The binder covers a surface of TsaE, a tRNA threonylcarbamoyladenosine biosynthesis protein from Synechococcales, made up of an accessible β-strand, the loop leading into it and a neighbouring helix rich in glutamate and glutamine. It is a 94-residue minibinder that lays its first strand alongside the target's strand and brings two helices up to the loop. All structures and binding effects described here come from computation rather than measurement.

Target sequence: MKSWLADAAATEDLGRDLINRLLPGANATEPLPGPATLPVLLLRGALGAGKTCLTRGLARGLGIEEPITSPTFALAQHYSGWRHGTETALVHLDLYRLEQPAAADELFLQEQEQAEERGALLVVEWPERLSFTPPGSWTVQLEIVAEGRLARLSAATAP

Starting binder sequence: DRRHLRRVRFGLEESDLPELERLAARLGIVDDGDLRRLLARAVSVRVKADDEEASIIVDIEVRNTGDPAADDELALMIALGEYLRYLAERRRRQ

Modelled complex:
């Protein structure tokens, strides 16, 4: 599944649309295959490829009104929102600084357990730091191209 | 009530100090007393240390004031204060 993104607004719109596919309601269109629980979303792409912009779109789709930021030295940030009368949550995990796979794996597994308990969407930047691919996850690959960005959505594990 | 809080987890190690100290100086933070006063503004602080790496992971909750840059900077300066305290305590243990 590929999308060409002209600008930051298109990238945010993709994030919002992905929420409708990840959280299929009674009137969801083109739901992603997989379990009914919220998946792990793995964001791949170079610095400046639009990962934070996509995360902003995901947050807006979840009804999160808090600004999405990327503070220096942060490993994880937790957000809450409200969508269709139900509380939502997003955990934004950035593994870039965890160069040891054991450290990255440990942080990821801890945050995944907490996210599952809350029903939160776990959004992971720099999943390349992990020693494994989380089962049931989805990957968004962002590439900078001459006139914008190219986004590729793929399942990490087939159902 | 969680919507009124801003929660950030930081990882800090000794190689981060030059950048953190430059930021603190730009914010007018000149001594440990300044950093201690910032700690009183935290809703919660939790620290996990790794003595072999001389590093910490610190979870900070602060009130969401509607200025996310300022709220994030406050959280980071509280984390710096915790790291400096950790280093002082670690040095005493030798």
């Amino acid at each position: 599944m590929k999308s060409w993104l002209a600008d930051a607004a298109a990238t945010e719109d993709l994030g919002r649309d992905l929420i409708n596919r990840l959280l299929p309601g009674a009137n969801a269109t083109e739901p992603l295959p997989g379990p009914a629980t919220l998946p792990v979303l793995l964001l791949r792409g170079a610095l400046g490829a639009g990962k934070t912009c996509l995360t902003r779109g995901l947050a807006r789709g979840l009804g999160i009104e808090e600004p999405i930021t990327s503070p220096t030295f942060a490993l994880a940030q937790h957000y809450s929102g409200w969508r269709h009368g139900t509380e939502t949550a997003l955990v934004h995990l950035d593994l870039y600084r965890l160069e040891q796979p054991a450290a990255a794996d440990e942080l990821f597994l801890q945050e995944q357990e907490q996210a599952e308990e809350r029903g939160a969407l776990l959004v992971v930047e720099w999943p390349e730091r992990l020693s494994f691919t989380p089962p049931g996850s989805w990957t968004v690959q962002l590439e900078i191209v001459a006139e914008g960005r190219l986004a590729r959505l793929s399942a990490a594990t087939a159902p | 009530d969680r919507r009124h809080l801003r929660r950030v987890r930081f990882g800090l190690e000794e190689s981060d100090l030059p950048e953190l100290e430059r930021l603190a100086a730009r914010l007018g933070i000149v001594d440990d007393g300044d950093l201690r006063r910032l700690l009183a503004r935290a809703v919660s602080v939790r620290v996990k240390a790794d003595d072999e790496e001389a590093s910490i992971i610190v979870d900070i909750e602060v009130r969401n004031t509607g200025d996310p840059a300022a709220d994030d900077e406050l959280a980071l300066m509280i984390a710096l204060g915790e790291y400096l305290r950790y280093l002082a305590e670690r040095r005493r243990r030798q």

The starting design is the current lead to begin with, and the first variant changes its leucine 12 to histidine. Leu12 sits in the binder's first strand, against Phe73 of the target loop. Relative to the current lead, the change is predicted to strongly disfavor complex formation. No reliable bound arrangement emerges, so there are no new contacts to inspect, but a polar imidazole is probably a poor substitute for leucine beside a phenyl ring. Leu12 stays.

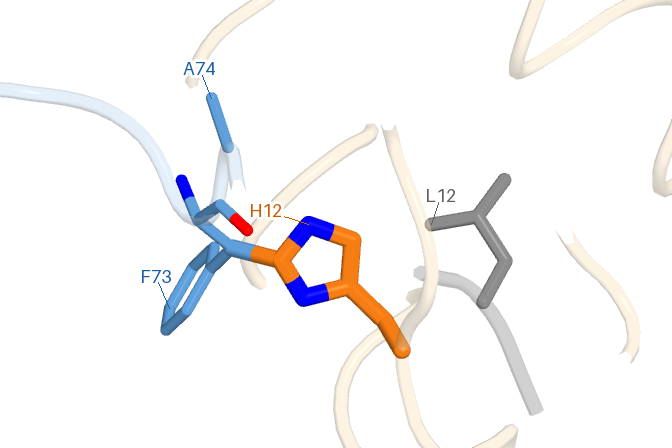
Binder leucine 12 to histidine beside target Phe73 and Ala74, with the old side chain in gray, the new one in orange and target residues in blue. Here and below, any dashes link polar atoms that lie close in one sampled model; the discussion ignores those that don't recur across predictions.

Earlier in the same strand, a variant changes arginine 7 to glutamate. Arg7 rests against target His78. With glutamate in place, the binder is predicted to roughly match the current lead. Glu7 still lies against His78 and hydrogen bonds to it, including backbone to backbone. That contact seems to accept either charge, and the change is not kept.

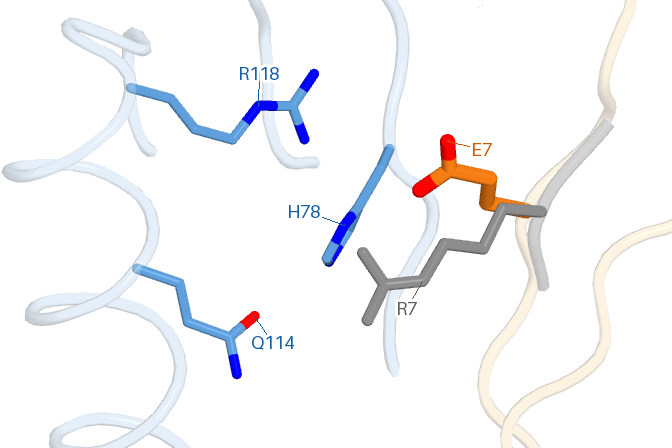
Binder arginine 7 to glutamate, with target His78, Gln114 and Arg118.

Next come arginine 6 to lysine and leucine 12 to arginine together. Arg6, also in the first strand, hydrogen bonds to target Thr69, while Leu12 touches target Phe73. With this pair, the target is expected to be engaged far worse than by the current lead, and the binder finds no dependable placement. The effects cannot be separated, though the histidine result makes a charge at position 12 the likelier problem. Both changes are dropped.

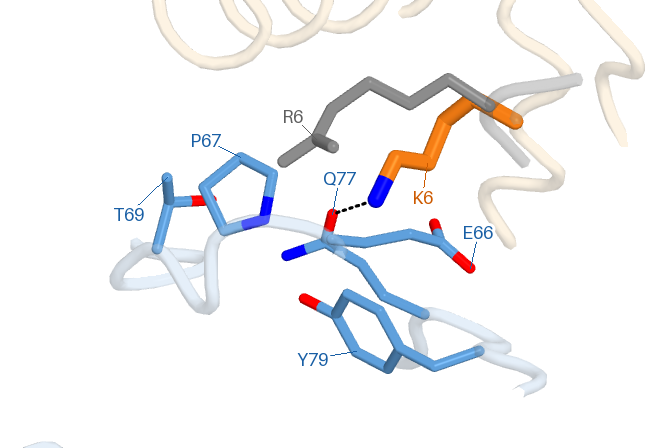
Binder arginine 6 to lysine, with target Glu66, Thr69, Gln77 and Tyr79.

In the middle of the strand, a variant changes arginine 9 to valine. Arg9 pairs its backbone with target Leu75 and Ala76, leans on Ala76 and Leu107, hydrogen bonds to Gln110 and forms a salt bridge with Glu111. Relative to the current lead, valine is predicted to strongly favor complex formation. Val9 keeps the backbone pairing and the Ala76 contact while giving up the reach to the target helix. Elsewhere, binder Arg7 gains a hydrogen bond to target Gln114, and binder Glu13 a salt bridge to target Arg97. A compact, β-branched residue probably steadies the strand and lets it seat better than a long, flexible arginine does. This variant becomes the current lead.

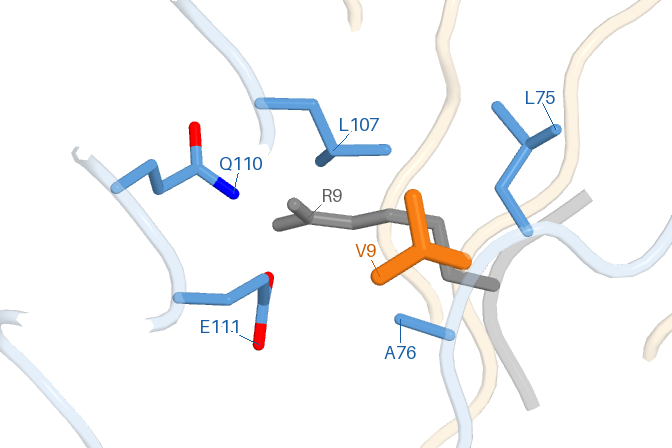
Binder arginine 9 to valine, with target Leu75, Ala76, Leu107, Gln110 and Glu111.

In a binder loop, the next change is asparagine 64 to lysine. Asn64 only grazes target Glu66. With lysine in place, the binder is predicted to outbind the current lead. Lys64 forms a salt bridge with Glu66, while binder Arg6 gives up its own bridge to that glutamate and hydrogen bonds to target Gln77. Lysine's length and charge plausibly satisfy the acid and free Arg6 for the target strand. Lys64 is carried forward with Val9.

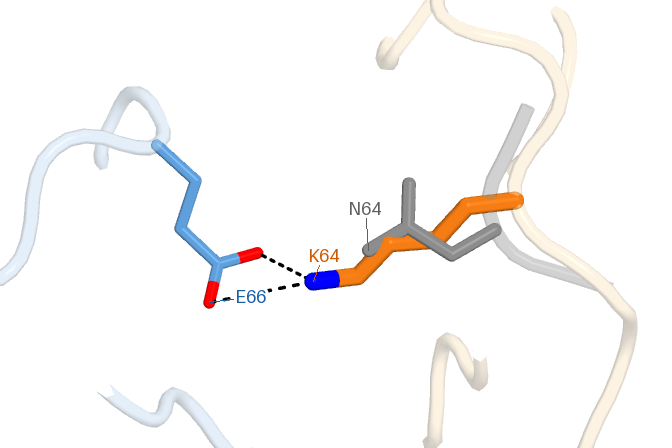
Binder asparagine 64 to lysine, with target Glu66.

Near the binder's N-terminus, a variant changes arginine 3 to glycine. Arg3 brushes target Ser80 and Trp82. In the model, the target is engaged about as well as by the current lead. Gly3 retains only a faint contact with Ser80, which suggests that the arginine contributes little here. The change is not adopted.

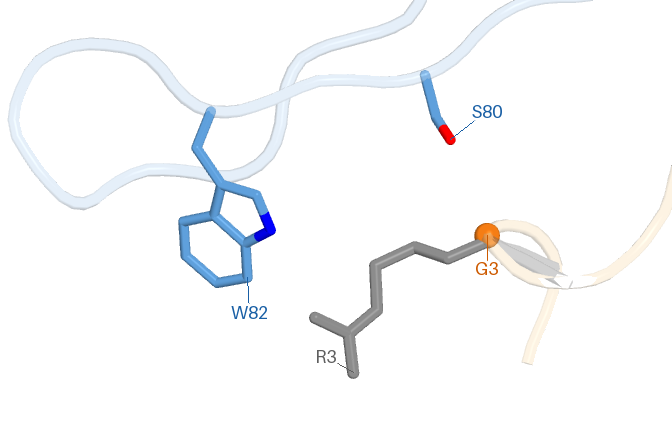
Binder arginine 3 to glycine, with target Ser80 and Trp82.

Another loop variant changes glutamate 53 to lysine, at a position just within reach of target Gln100. Relative to the current lead, this is predicted to leave complex formation essentially unaffected. Lys53 makes the same marginal contact, and a neutral amide at the rim presumably has little preference between charges. Glu53 stays.

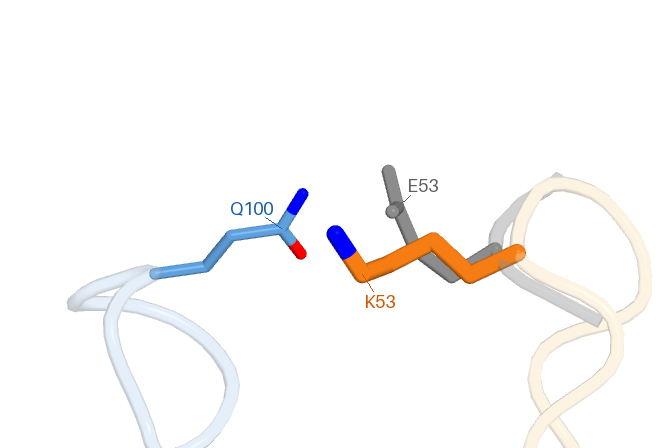
Binder glutamate 53 to lysine, with target Gln100.

Back in the first strand, valine 9 to arginine is combined with glycine 11 to leucine. Val9 pairs with target Leu75 and Ala76, and the Gly11 backbone hydrogen bonds to target Phe73 and Arg97. With both changes, the binder is expected to underperform the current lead. Arg9 recovers its helix contacts, and Leu11 keeps the backbone bonds while touching target Leu75 and Arg97. Losing valine could account for the decline by itself, so leucine's own effect is unclear. Neither change is kept.

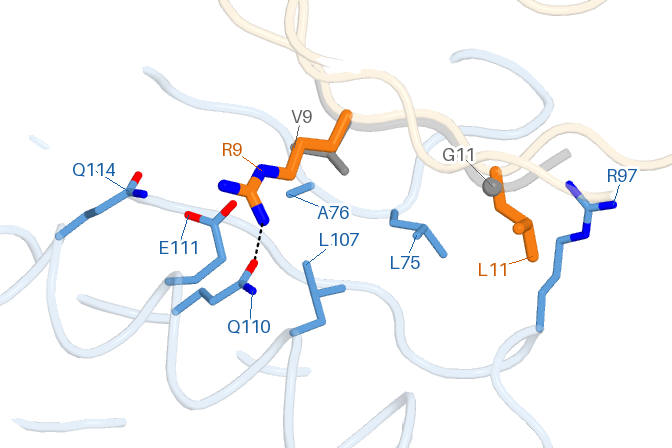
Binder valine 9 to arginine and glycine 11 to leucine, with target Leu75, Ala76, Arg97, Leu107, Gln110 and Glu111.

In the binder's first helix, a variant changes aspartate 16 to tryptophan. Asp16 lies against target Phe73 and forms a salt bridge with target Arg97. With tryptophan there, predicted engagement of the target is far worse than for the current lead, and no convincing complex forms in the model. The change removes a charge partner for Arg97 and probably crowds Phe73 too. Asp16 is retained.

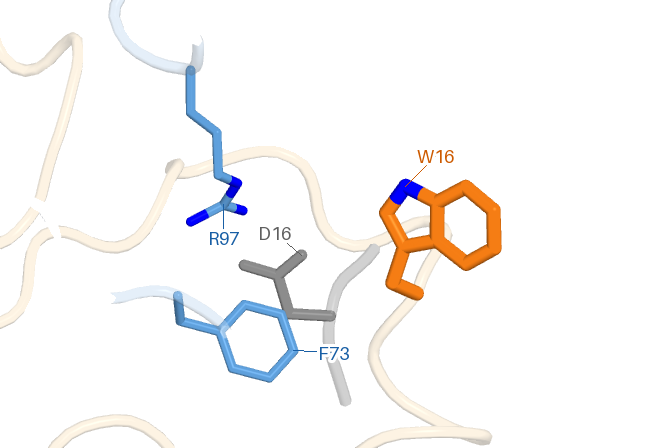
Binder aspartate 16 to tryptophan, laid onto the earlier design's pose, with target Phe73 and Arg97.

The next variant pairs arginine 6 to isoleucine with arginine 46 to methionine. Arg6 hydrogen bonds to target Thr69 and Gln77, whereas Arg46, in the second strand, only skims target Gln114. Relative to the current lead, the pair is computed to disfavor complex formation. Neither new side chain holds a lasting contact with the target. Loss of the Arg6 hydrogen bonds is a plausible cause, though it is not isolated, and both arginines stay.

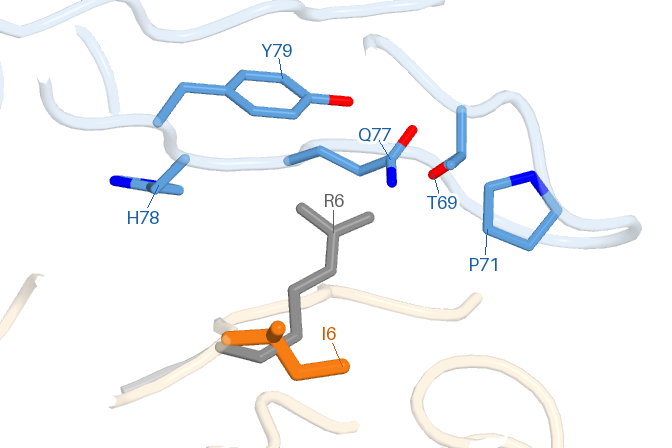
Binder arginine 6 to isoleucine, with target Thr69, Gln77, His78 and Tyr79.

Then comes phenylalanine 10 to leucine, in the first strand, where Phe10 nestles against target Phe73 and Ala74. With leucine in place, the binder is predicted to fall far short of the current lead. Leu10 touches the same residues, so the contacts alone do not explain the loss. The broad, flat ring may fill this space in a way leucine cannot. Phe10 stays.

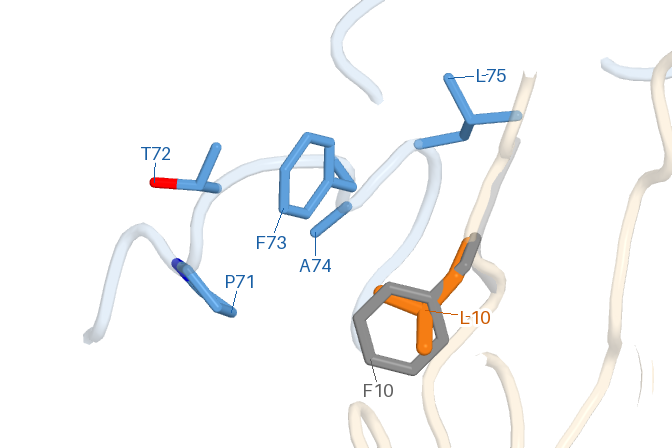
Binder phenylalanine 10 to leucine, with the target stretch from Pro71 to Leu75.

Next door, a variant changes glycine 11 to tryptophan. Gly11 meets target Phe73 and Arg97 through backbone hydrogen bonds. With tryptophan in place, the target is expected to be engaged much worse than by the current lead. Trp11 keeps those bonds and adds contacts with target Leu75, Arg97 and Leu98, but binder Glu13 loses its salt bridge to Arg97 and binder Ile57 loses touch with Leu75. The indole seems to win its space at its neighbours' expense, and glycine is kept.

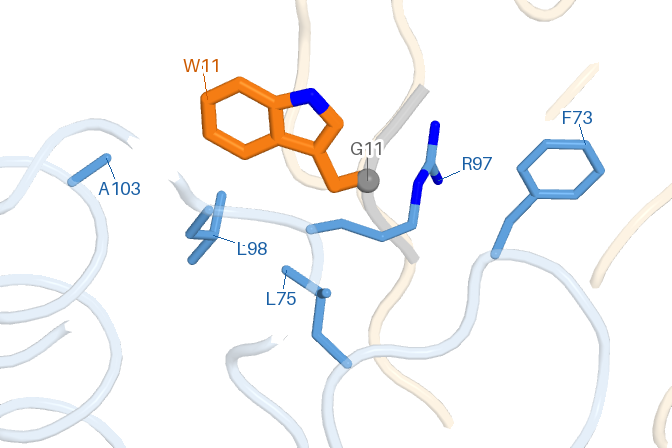
Binder glycine 11 to tryptophan, with target Phe73, Leu75, Arg97 and Leu98.

In the first helix, the next change is leucine 20 to tyrosine. Leu20 is another of the side chains around target Phe73. Relative to the current lead, tyrosine is predicted to strongly disfavor complex formation. The binder cannot be placed with confidence, perhaps because the larger ring and its hydroxyl do not fit the nonpolar space beside Phe73. The change is discarded.

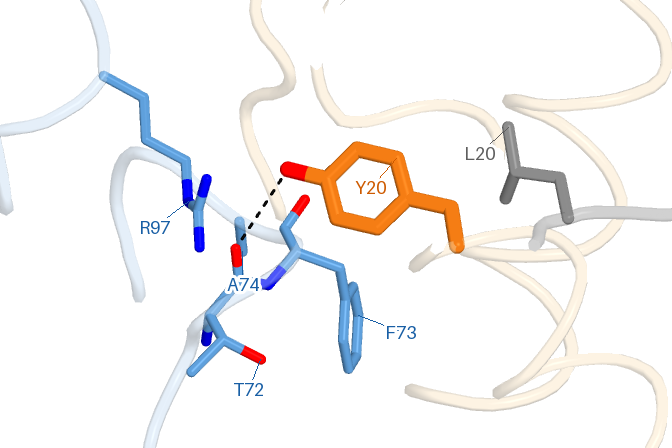
Binder leucine 20 to tyrosine, with target Thr72, Phe73, Ala74 and Arg97.

Another variant combines arginine 6 to tryptophan with arginine 7 to leucine. Arg6 hydrogen bonds to target Thr69 and Gln77, and Arg7 pairs with target His78 and hydrogen bonds to Gln114. With both replaced, the binder is predicted to underperform the current lead by a wide margin, and its position on the target becomes uncertain. This end of the strand probably needs polar side chains, although the blame cannot be divided. The lead is unchanged.

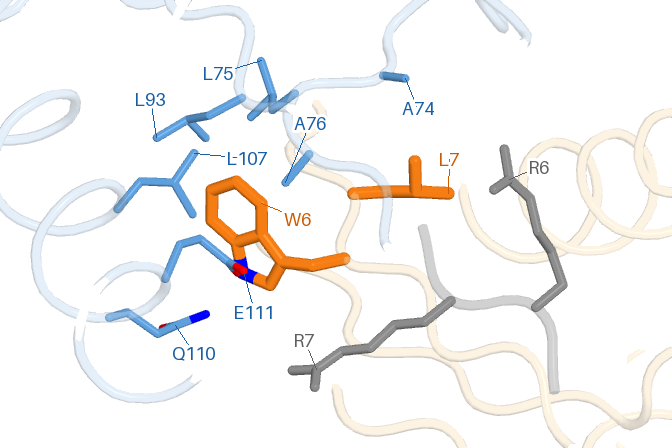
Binder arginine 6 to tryptophan and arginine 7 to leucine, laid onto the earlier design's pose, with target Leu75, Ala76, Leu107, Gln110 and Glu111.

Further along the strand, valine 9 to phenylalanine comes with glycine 11 to isoleucine. Val9 pairs with the backbone of target Leu75 and Ala76, and Gly11 with that of Phe73. Modelled engagement of the target is far poorer than for the current lead, with no well-defined complex. Added bulk at either position, or both, may keep the strands from closing together. Neither change is taken forward.

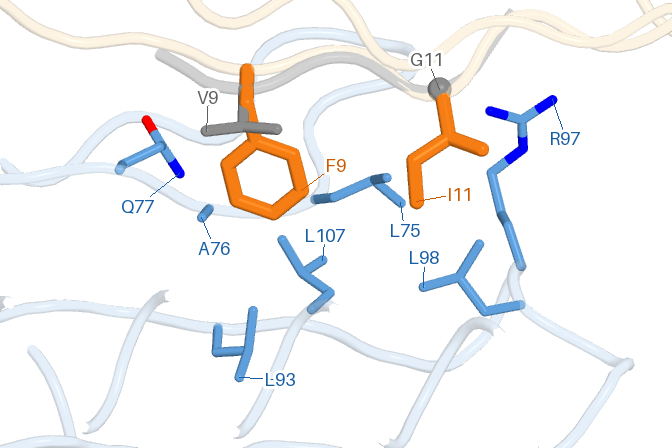
Binder valine 9 to phenylalanine and glycine 11 to isoleucine, laid onto the earlier design's pose, with target Leu75, Ala76, Arg97, Leu98 and Leu107.

Glycine 11 to tyrosine is next, together with glutamate 19 to arginine. Gly11 bonds to target Phe73 and Arg97, and Glu19 touches Phe73 from the first helix. Relative to the current lead, the pair is expected to strongly disfavor complex formation. Tyr11 lies against target Leu75, Arg97 and Leu98, while Arg19 contacts target Thr72 and Phe73. The resemblance to Trp11 suggests that an aromatic ring is again unwelcome, but Arg19 may contribute. Both are dropped.

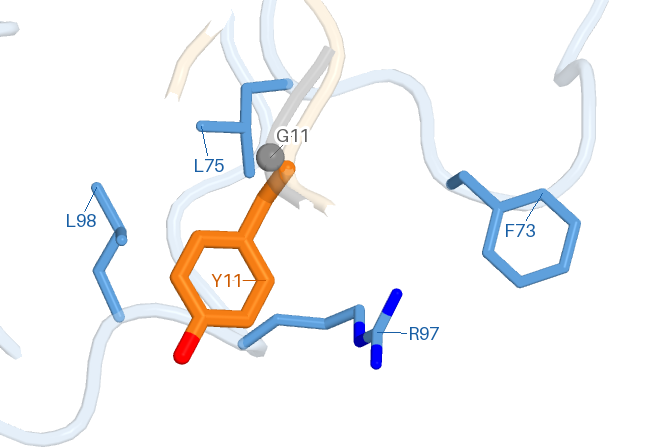
Binder glycine 11 to tyrosine, with target Phe73, Leu75, Arg97 and Leu98.

In the binder's third helix, a variant changes leucine 76 to tyrosine. Leu76 also borders target Phe73. With tyrosine in place, the binder is predicted to underperform the current lead. Tyr76 keeps the Phe73 contact and adds target Thr72, while binder Phe10 reaches target Pro71. These contacts offer no clear cause, though a larger, more polar residue may disturb the fit around the loop. Leu76 stays.

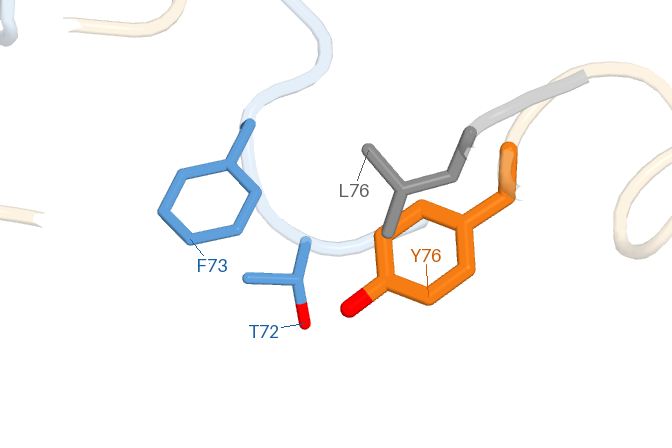
Binder leucine 76 to tyrosine, with target Thr72 and Phe73.

The next variant joins leucine 20 to isoleucine with aspartate 59 to threonine. Leu20 touches target Phe73, and Asp59, in the third strand, sits near the similarly charged target Glu111. With both changes, the target is predicted to be engaged better than by the current lead. Ile20 still meets Phe73, and Thr59 hydrogen bonds to target Gln110. Binder Leu80 takes over from Leu76 against Phe73, and binder Phe10 gains a contact with target Thr72. Relief of charge repulsion, repacking around the ring, or both could be responsible. Both changes are kept.

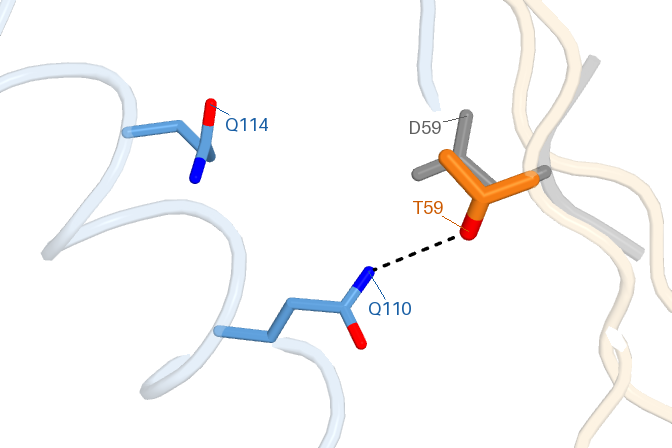
Binder aspartate 59 to threonine, with target Gln110 and Gln114.

That variant is the best of the series. It differs from the start in carrying Val9, Ile20, Thr59 and Lys64, and it is predicted to bind far better, with a confidently modelled interface.

Final binder sequence: DRRHLRRVVFGLEESDLPEIERLAARLGIVDDGDLRRLLARAVSVRVKADDEEASIIVTIEVRKTGDPAADDELALMIALGEYLRYLAERRRRQ

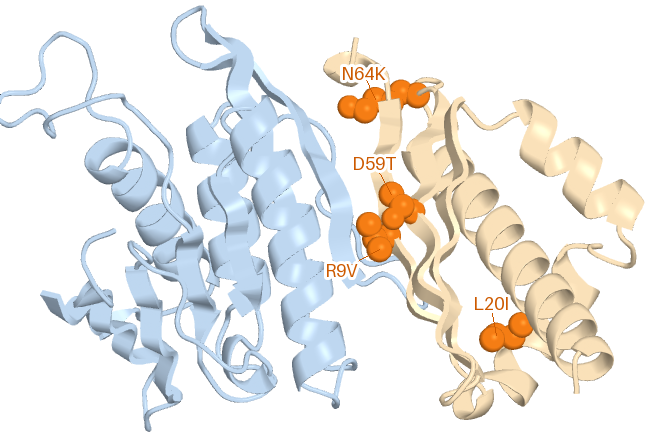
The whole final complex, with the target in pale blue, the binder in pale orange and the side chains that differ from the start as orange spheres.

The predictions favor a binder that fits closely around target Phe73, here with Phe10, Leu12, Asp16, Glu19, Ile20 and Leu80. They prefer phenylalanine to leucine at binder position 10, aliphatic side chains at 12, 20 and nearby 76, and a small acid at 16 that can pair with target Arg97. Polar residues at 12, tryptophan at 16 and tyrosine at 20 or 76 are best avoided.

They also favor backbone pairing along the target from Phe73 to His78, with a compact valine at binder position 9 and glycine at 11. Arginine at 9 and tryptophan at 11 each touch more of the target, yet are predicted to bind much worse.

Around that core, the models favor complementary polar groups: Arg6 hydrogen bonding to target Thr69 and Gln77, a positive charge at binder position 64 for target Glu66, and possibly a neutral hydrogen-bonding residue at 59 in place of an acid near target Glu111. Binder positions 3, 7 and 53 each tolerate the single change tried there, and look like the places with the most freedom.